The target is a bacterial DUF3088 domain-containing protein.

Target sequence: MGKHTLFLLSPGFFDGEDGPFFCPHSAALEGLLQYAPELERILEIRRVDFKRPRPDVVDLLGEENQNTPVLIIAENQKVPAQAQVSAETGRAFILGEIAISNFLHSAVGTVKPH

Starting minibinder: NLAREESEAYLFYYDVAEIVAERFGLTADLSDERKEEVYDRAAEYLYEENLEPDAALIAEILKELAQ

Structure prediction before any mutation:
Amino acid sequence: MGKHTLFLLSPGFFDGEDGPFFCPHSAALEGLLQYAPELERILEIRRVDFKRPRPDVVDLLGEENQNTPVLIIAENQKVPAQAQVSAETGRAFILGEIAISNFLHSAVGTVKPH
Amino acid sequence: NLAREESEAYLFYYDVAEIVAERFGLTADLSDERKEEVYDRAAEYLYEENLEPDAALIAEILKELAQ
């Protein structure tokens, strides 16, 4: 697949009976996408449920790497210096809204996190 | 499928070049046809060199090609 895949946590989730919540880390990237909608041309955005397992994330990164937000590097792209590699699947990924935002800033010049 | 993956990788570089150009106004004076030529040439270079996308480098490439 030519685009990187960005997994975000869908808002309005419950943790047991507690809630509803949104994930502030995913929300930061939702905000970045609002500021720089052109990013959707190079990103496949996928929103997943809070509840584990997160099968779409597990399929790409394995059970030990289900945290979101996460940017999964397209297999036919050079692995960025900031990326980690899943021991289970061999896929490269960048974890967390700050690292993802900084990567996108470096790649295409979008606003960076303060 | 290698042919599809290579095409998608090339198109990724095309989209990155277009984003950088639009964000920094580097091709604003060009016709749509000329823009496509510039983005194709930038993508070809980035793909052949197997470069990690870097907005500053891409901007310099685009400025040269847009002349």
């Amino acid at each position: 697949m030519g685009k990187h895949t960005l997994f975000l946590l869908s808002p309005g989730f419950f943790d047991g009976e507690d809630g509803p919540f949104f994930c502030p880390h995913s929300a930061a990237l939702e905000g970045l996408l609002q500021y720089a909608p052109e990013l959707e041309r190079i990103l496949e955005i996928r929103r997943v449920d809070f509840k584990r397992p997160r099968p779409d994330v597990v399929d790409l990164l394995g059970e030990e790497n289900q945290n979101t937000p996460v940017l999964i590097i397209a297999e036919n792209q050079k692995v960025p210096a900031q990326a980690q590699v899943s021991a289970e699947t061999g896929r490269a990924f960048i974890l967390g809204e700050i690292a993802i935002s900084n990567f996108l800033h470096s790649a295409v010049g979008t606003v960076k996190p303060h | 499928n290698l042919a599809r993956e290579e095409s998608e990788a090339y198109l990724f570089y095309y989209d990155v070049a277009e984003i950088v150009a639009e964000r920094f106004g580097l091709t604003a004076d060009l016709s749509d046809e000329r823009k496509e030529e510039v983005y194709d040439r930038a993508a070809e270079y980035l793909y052949e060199e197997n470069l990690e996308p870097d907005a500053a480098l891409i901007a310099e490439i685009l400025k040269e090609l847009a002349q």

Every structure and binding outcome described here is computed rather than measured.

How does binding shift, if at all, with F24Y and P53A? It is predicted to shift upward. In the binder's second helix, tyrosine 24 only grazes target G109, which phenylalanine rested against. Alanine keeps loop position 53 in contact with target A107. Binder R23 gains a hydrogen bond to the backbone of target V108, while binder E18 loses its packing against target R41. Neither edit can be credited alone, and this candidate becomes the parent.

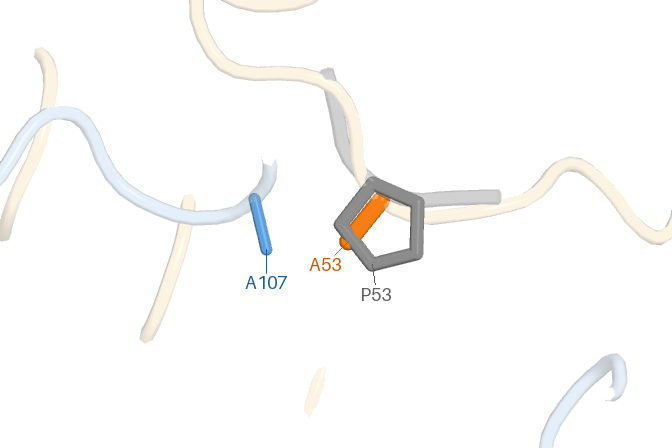
P53A beside target A107, with the old side chain gray, the new one orange and target residues blue, as in all the close-ups. Each close-up shows one of several predicted models, with close polar atoms joined by dashes; the description keeps to bonds found in a majority of the models.

What's the verdict on Y24F, E44D, A53P and L62I? Unfavourable, with weaker predicted binding. Positions 24 and 53 revert with little change in their contacts, and helical positions 44 and 62 stay off the target. Binder R23 loses its new hydrogen bond, which may contribute. The parent stays.

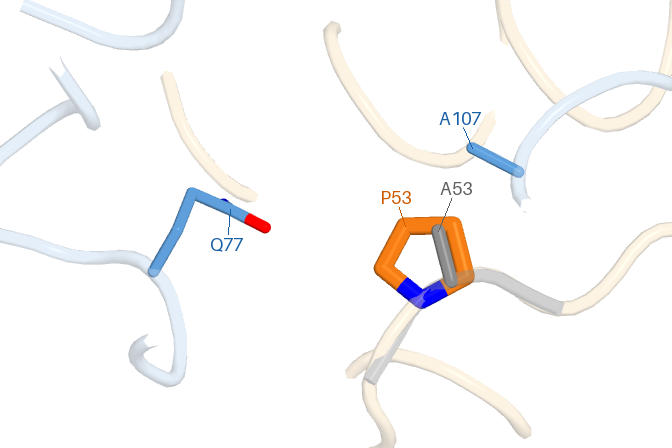
A53P with target Q77 and A107.

Are E8A and F12K bad news for binding? Yes, very bad news in the prediction, which no longer places the binder reliably. In the second helix, E8 hydrogen-bonded to the backbone of target M1 and G2, and F12 lay against target H4, I42 and Q77. Alanine cannot make those side-chain bonds, and lysine puts a charge where an aromatic ring sat. Either could explain the loss, and both are dropped.

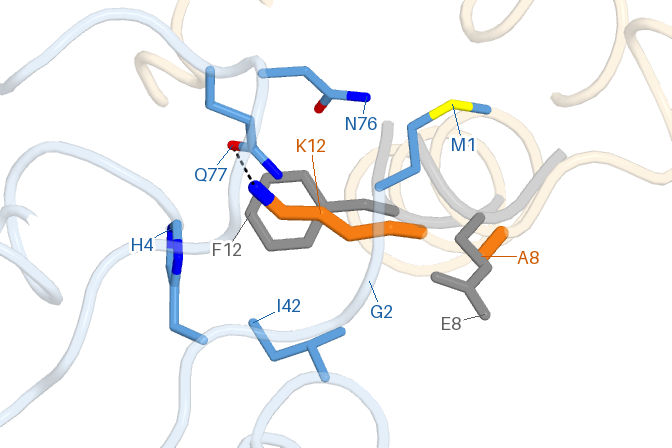
F12K and E8A with target M1, G2, H4, I42, N76 and Q77.

Do N50F and A55K do anything to binding at all? Yes, they greatly weaken predicted binding, leaving the complex uncertain. Loop residue N50 only brushed target K78. A55, in the fourth helix, sat against target V108 and formed backbone hydrogen bonds with target S106 and A107. So close an approach may leave no room for lysine, though the new phenylalanine could also be responsible. Neither is kept.

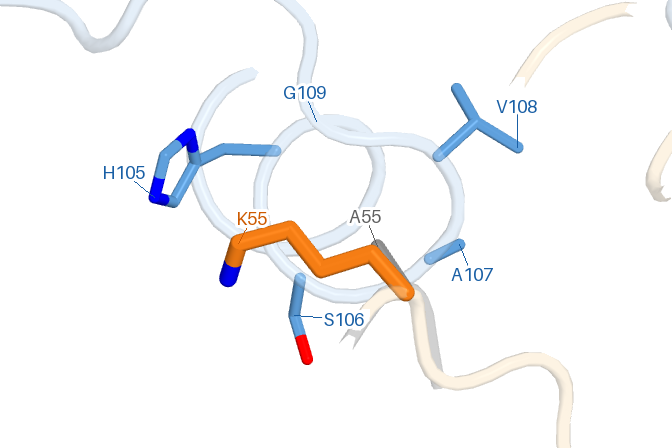
A55K with target H105 through G109.

Does the candidate with D15R, V20I, R23E and L51Q weaken or strengthen the association? It weakens it sharply in the model, and no dependable arrangement emerges. Binder D15 formed a salt bridge with target R41, and binder R23 with target E38. Reversing both charges would set like against like, a plausible cause. Binder V20 and L51 had only glancing contacts, with target V108 and K78 respectively. The parent is retained.

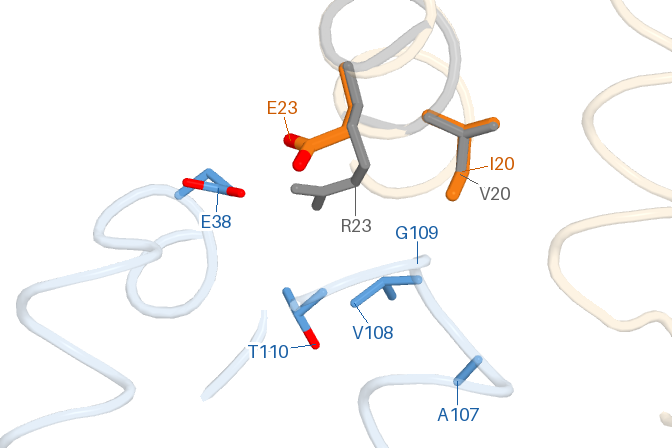
R23E and V20I laid onto the parent's pose, with target E38 and A107 through T110.

Can you tell how binding shifts with F12I, V20A and E52L? It is predicted to shift far downward, with the binder's placement unresolved. Isoleucine is hydrophobic but lacks the broad ring that met target H4, I42 and Q77. Alanine shortens position 20 near target V108, and leucine removes the loop's negative charge beside target K78 and P80. Their effects cannot be separated, and all are discarded.

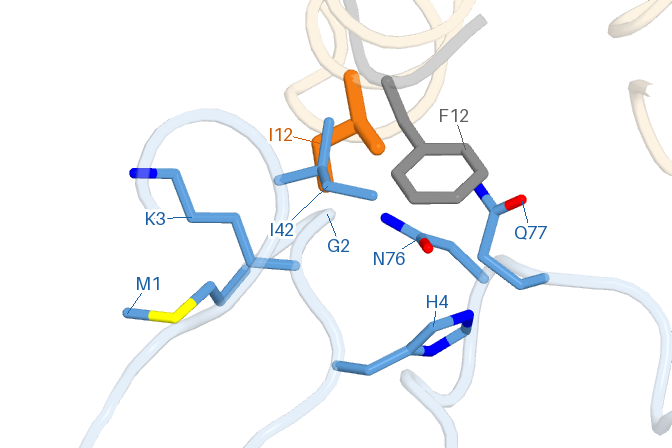
F12I laid onto the parent's pose, with target M1 through H4, I42, N76 and Q77.

What's the verdict on A9V, E52D and D54F? Strongly unfavourable for predicted binding, with no trustworthy complex. Valine adds bulk where binder A9 met target N76. Aspartate keeps the charge at 52 but shortens its reach toward target K78 and P80. Phenylalanine replaces a loop aspartate that skimmed target S106 and A107. Crowding or lost reach could be at work, and the parent stands.

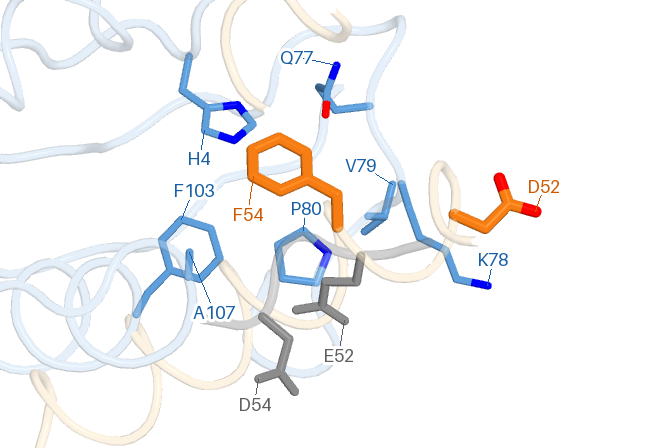
E52D and D54F laid onto the parent's pose, with target H4, Q77 through P80, F103 and A107.

Are A53W and A55M bad news for the binder? Yes, predicted binding falls steeply and the docking becomes uncertain. Both alanines sat close to the target, at A107 and V108 respectively. Larger side chains may prevent the backbone approach that lets binder position 55 form its hydrogen bonds. Both alanines stay.

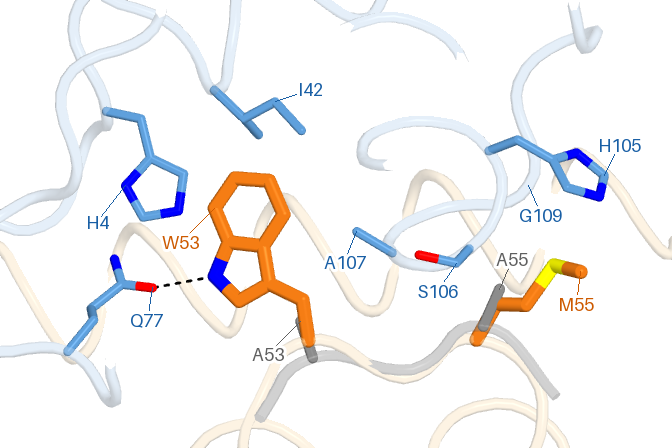
A53W and A55M with target H4, I42, Q77, H105 through A107 and G109.

Does A53G do anything to binding? Yes, it weakens predicted binding. Alanine rested against target A107, whereas glycine only skims S106 and A107. Contacts rearrange elsewhere: binder E52 gains a hydrogen bond to target H4, for example, but binder A9, V16 and R23 lose contacts with target N76, I42 and V108 respectively. This lone edit suggests that a small side chain helps seat the loop, through contact or reduced flexibility. The parent keeps its alanine.

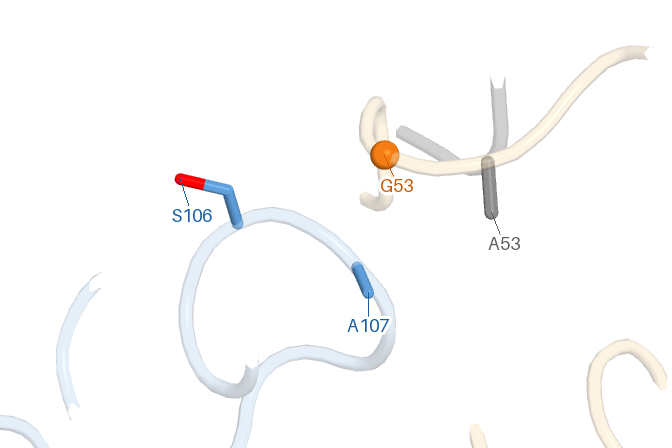
A53G with target S106 and A107.

Do N50L, E52K and A55Q weaken or strengthen the association? They weaken it greatly in the prediction, which finds no convincing fit. Leucine removes a polar group near target K78, lysine brings a positive charge beside that same residue, and glutamine enlarges the alanine next to target V108. Repulsion and crowding are both plausible, and none of the edits survives.

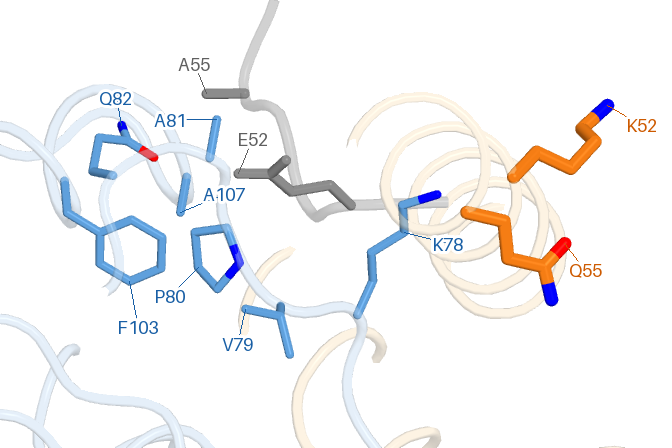
A55Q and E52K laid onto the parent's pose, with target K78 through Q82, F103 and A107.

How does binding shift with E52Y and A53W? Far downward, according to the model, which cannot settle where the binder sits. Large aromatics replace the glutamate at target K78 and P80 and the alanine at target A107. The loop may be unable to fit them or to spare its charge. The parent is unchanged.

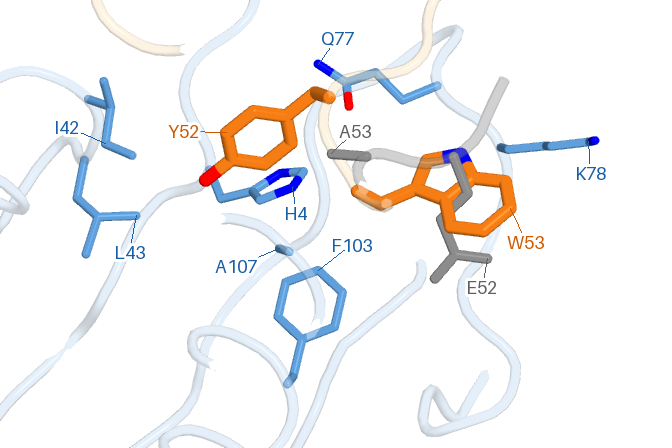
A53W and E52Y with target H4, I42, L43, Q77, K78, F103 and A107.

What's the verdict on I19F, R23Y, E52V and D54N? Very unfavourable, with much weaker predicted binding and no reliable placement. Phenylalanine enlarges a helical residue lying against target E38. Tyrosine gives up arginine's salt bridge to E38 and puts its hydrogen bonds to the target's V108 and G109 backbone at risk. The loop also loses negative charges at 52 and 54. No single cause can be identified, and all are set aside.

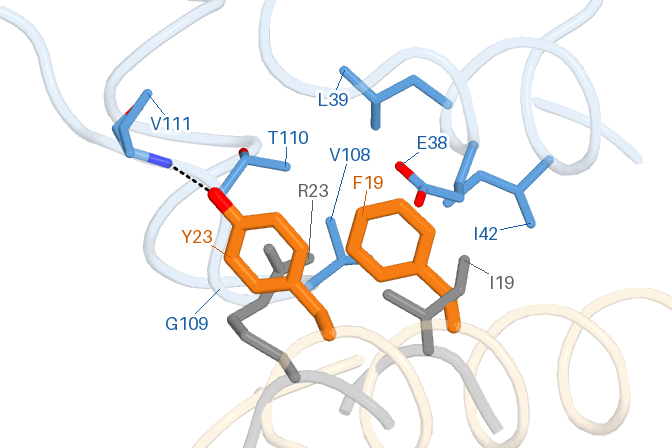
I19F and R23Y with target E38, L39, I42 and V108 through V111.

Is A17V bad news for binding? No, it is predicted to be good news. Neither residue at this second-helix position makes lasting contact with the target. Binder E18 regains its packing against target R41, while binder R23 loses its bond to target V108 and binder E52 its contact with target K78. These changes do not clearly explain the gain, although valine might improve the binder's internal packing. This candidate is the new parent.

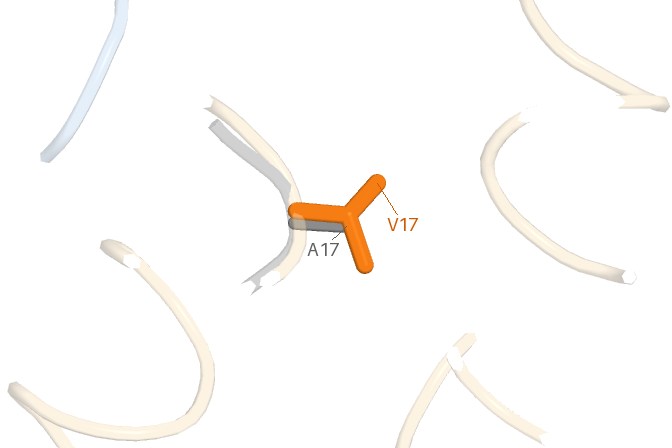
A17V, with no target residue close enough to be drawn.

Do Y24F, D29S and L57F do anything to binding? Not really, predicted binding is about the same. Phenylalanine 24 sits more firmly against target G109 than tyrosine did, while loop position 29 and helical position 57 remain off the interface. The closer contact brings no evident advantage in this combination, so the parent stays.

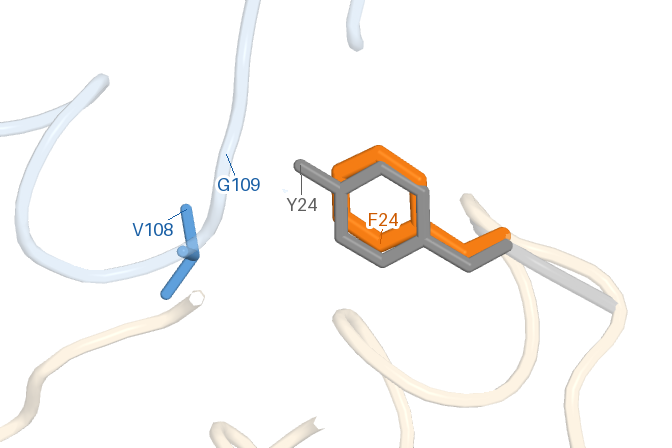
Y24F with target V108 and G109.

Do S7D, E49K and A53P weaken or strengthen the association? They strengthen it in the prediction. Positions 7, in a loop, and 49, in the third helix, hold no persistent target contact, and proline meets target A107 as alanine did. The contacts leave the gain unexplained. Proline may stiffen the loop, but it also appeared in an earlier, weaker candidate. All these edits pass into the parent.

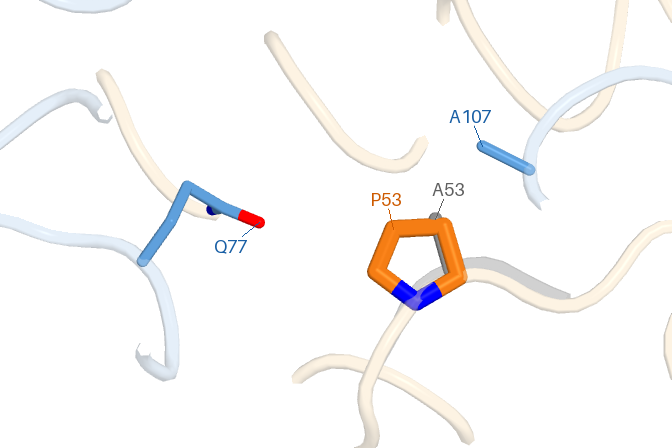
A53P with target Q77 and A107.

How does binding shift with F12W, D54N, A56E and L62I? It is predicted to shift upward. Tryptophan keeps phenylalanine's contacts with target K3, H4, I42 and Q77, reaches G2, and hydrogen-bonds to the I42 backbone, something phenylalanine's ring cannot do. N54 still skims target S106 and A107, and positions 56 and 62 stay off the target. Binder R23 regains its bond to target V108, binder N50 meets target K78, and binder E52 bonds to the backbone of target A81, while binder E8 loses packing against target G2. Tryptophan is the likeliest contributor, though it is not tested alone. This candidate becomes the parent.

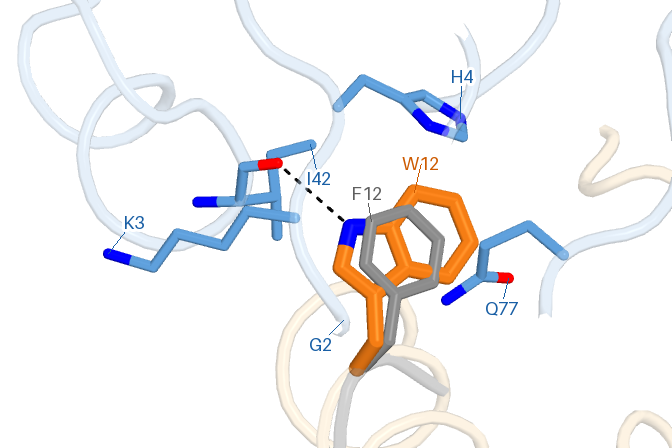
F12W with target G2, K3, H4, I42 and Q77.

What's the verdict on I19R and E52D? Strongly unfavourable for predicted binding, and the complex becomes uncertain. Binder I19 nestled among target E38, R41, I42 and V108, where arginine would bring a charge onto a partly hydrophobic patch beside R41. Aspartate may be too short to preserve glutamate's contact with target P80 and bond to A81. Neither edit is kept.

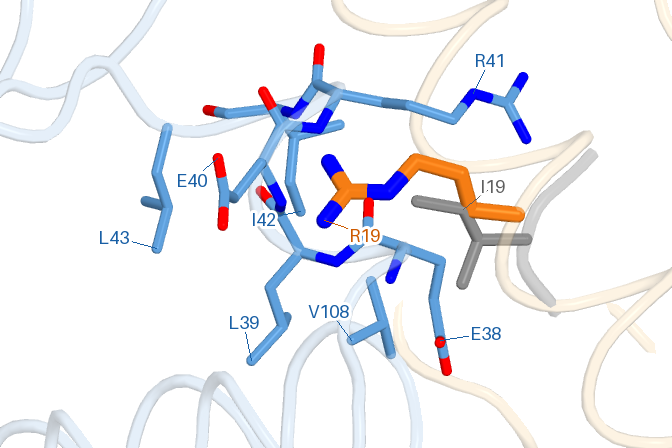
I19R laid onto the parent's pose, with target E38 through L43 and V108.

The best design overall carries S7D, F12W, A17V, F24Y, E49K, D54N, A56E and L62I, with its original proline restored at 53. It has a confidently modelled interface and far better predicted binding than the start.

Final sequence: NLAREEDEAYLWYYDVVEIVAERYGLTADLSDERKEEVYDRAAEYLYEKNLEPNAELIAEIIKELAQ

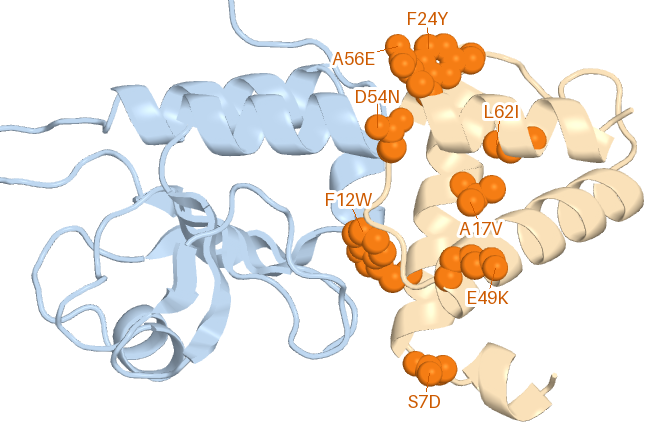
The whole final complex, with the target pale blue, the binder pale orange and side chains that differ from the start as orange spheres.

For this target, the predictions favor a helix with a large aromatic at binder position 12, tryptophan in the best design, against target H4, I42 and Q77. Aliphatic residues at binder positions 16, 19 and 20 cover the patch formed by target I42 and V108. Around them, binder E8 bonds to the target's N-terminal backbone, binder E18 and E22 pair with target R41, and binder R23 pairs with target E38. In the binder's loop and fourth helix, the predictions favor glutamate at 52 near target P80 and A81, proline or alanine at 53 against target A107, and alanine at 55, whose backbone bonds to target S106 and A107. Valine at 17 helps without a direct contact.

The predictions disfavor glycine at 53. They also caution against bulk at 53 or 55, losing the aromatic at 12, replacing I19, R23 or E52, and placing like charges opposite target E38, R41 or K78, although those warnings all come from candidates with several edits.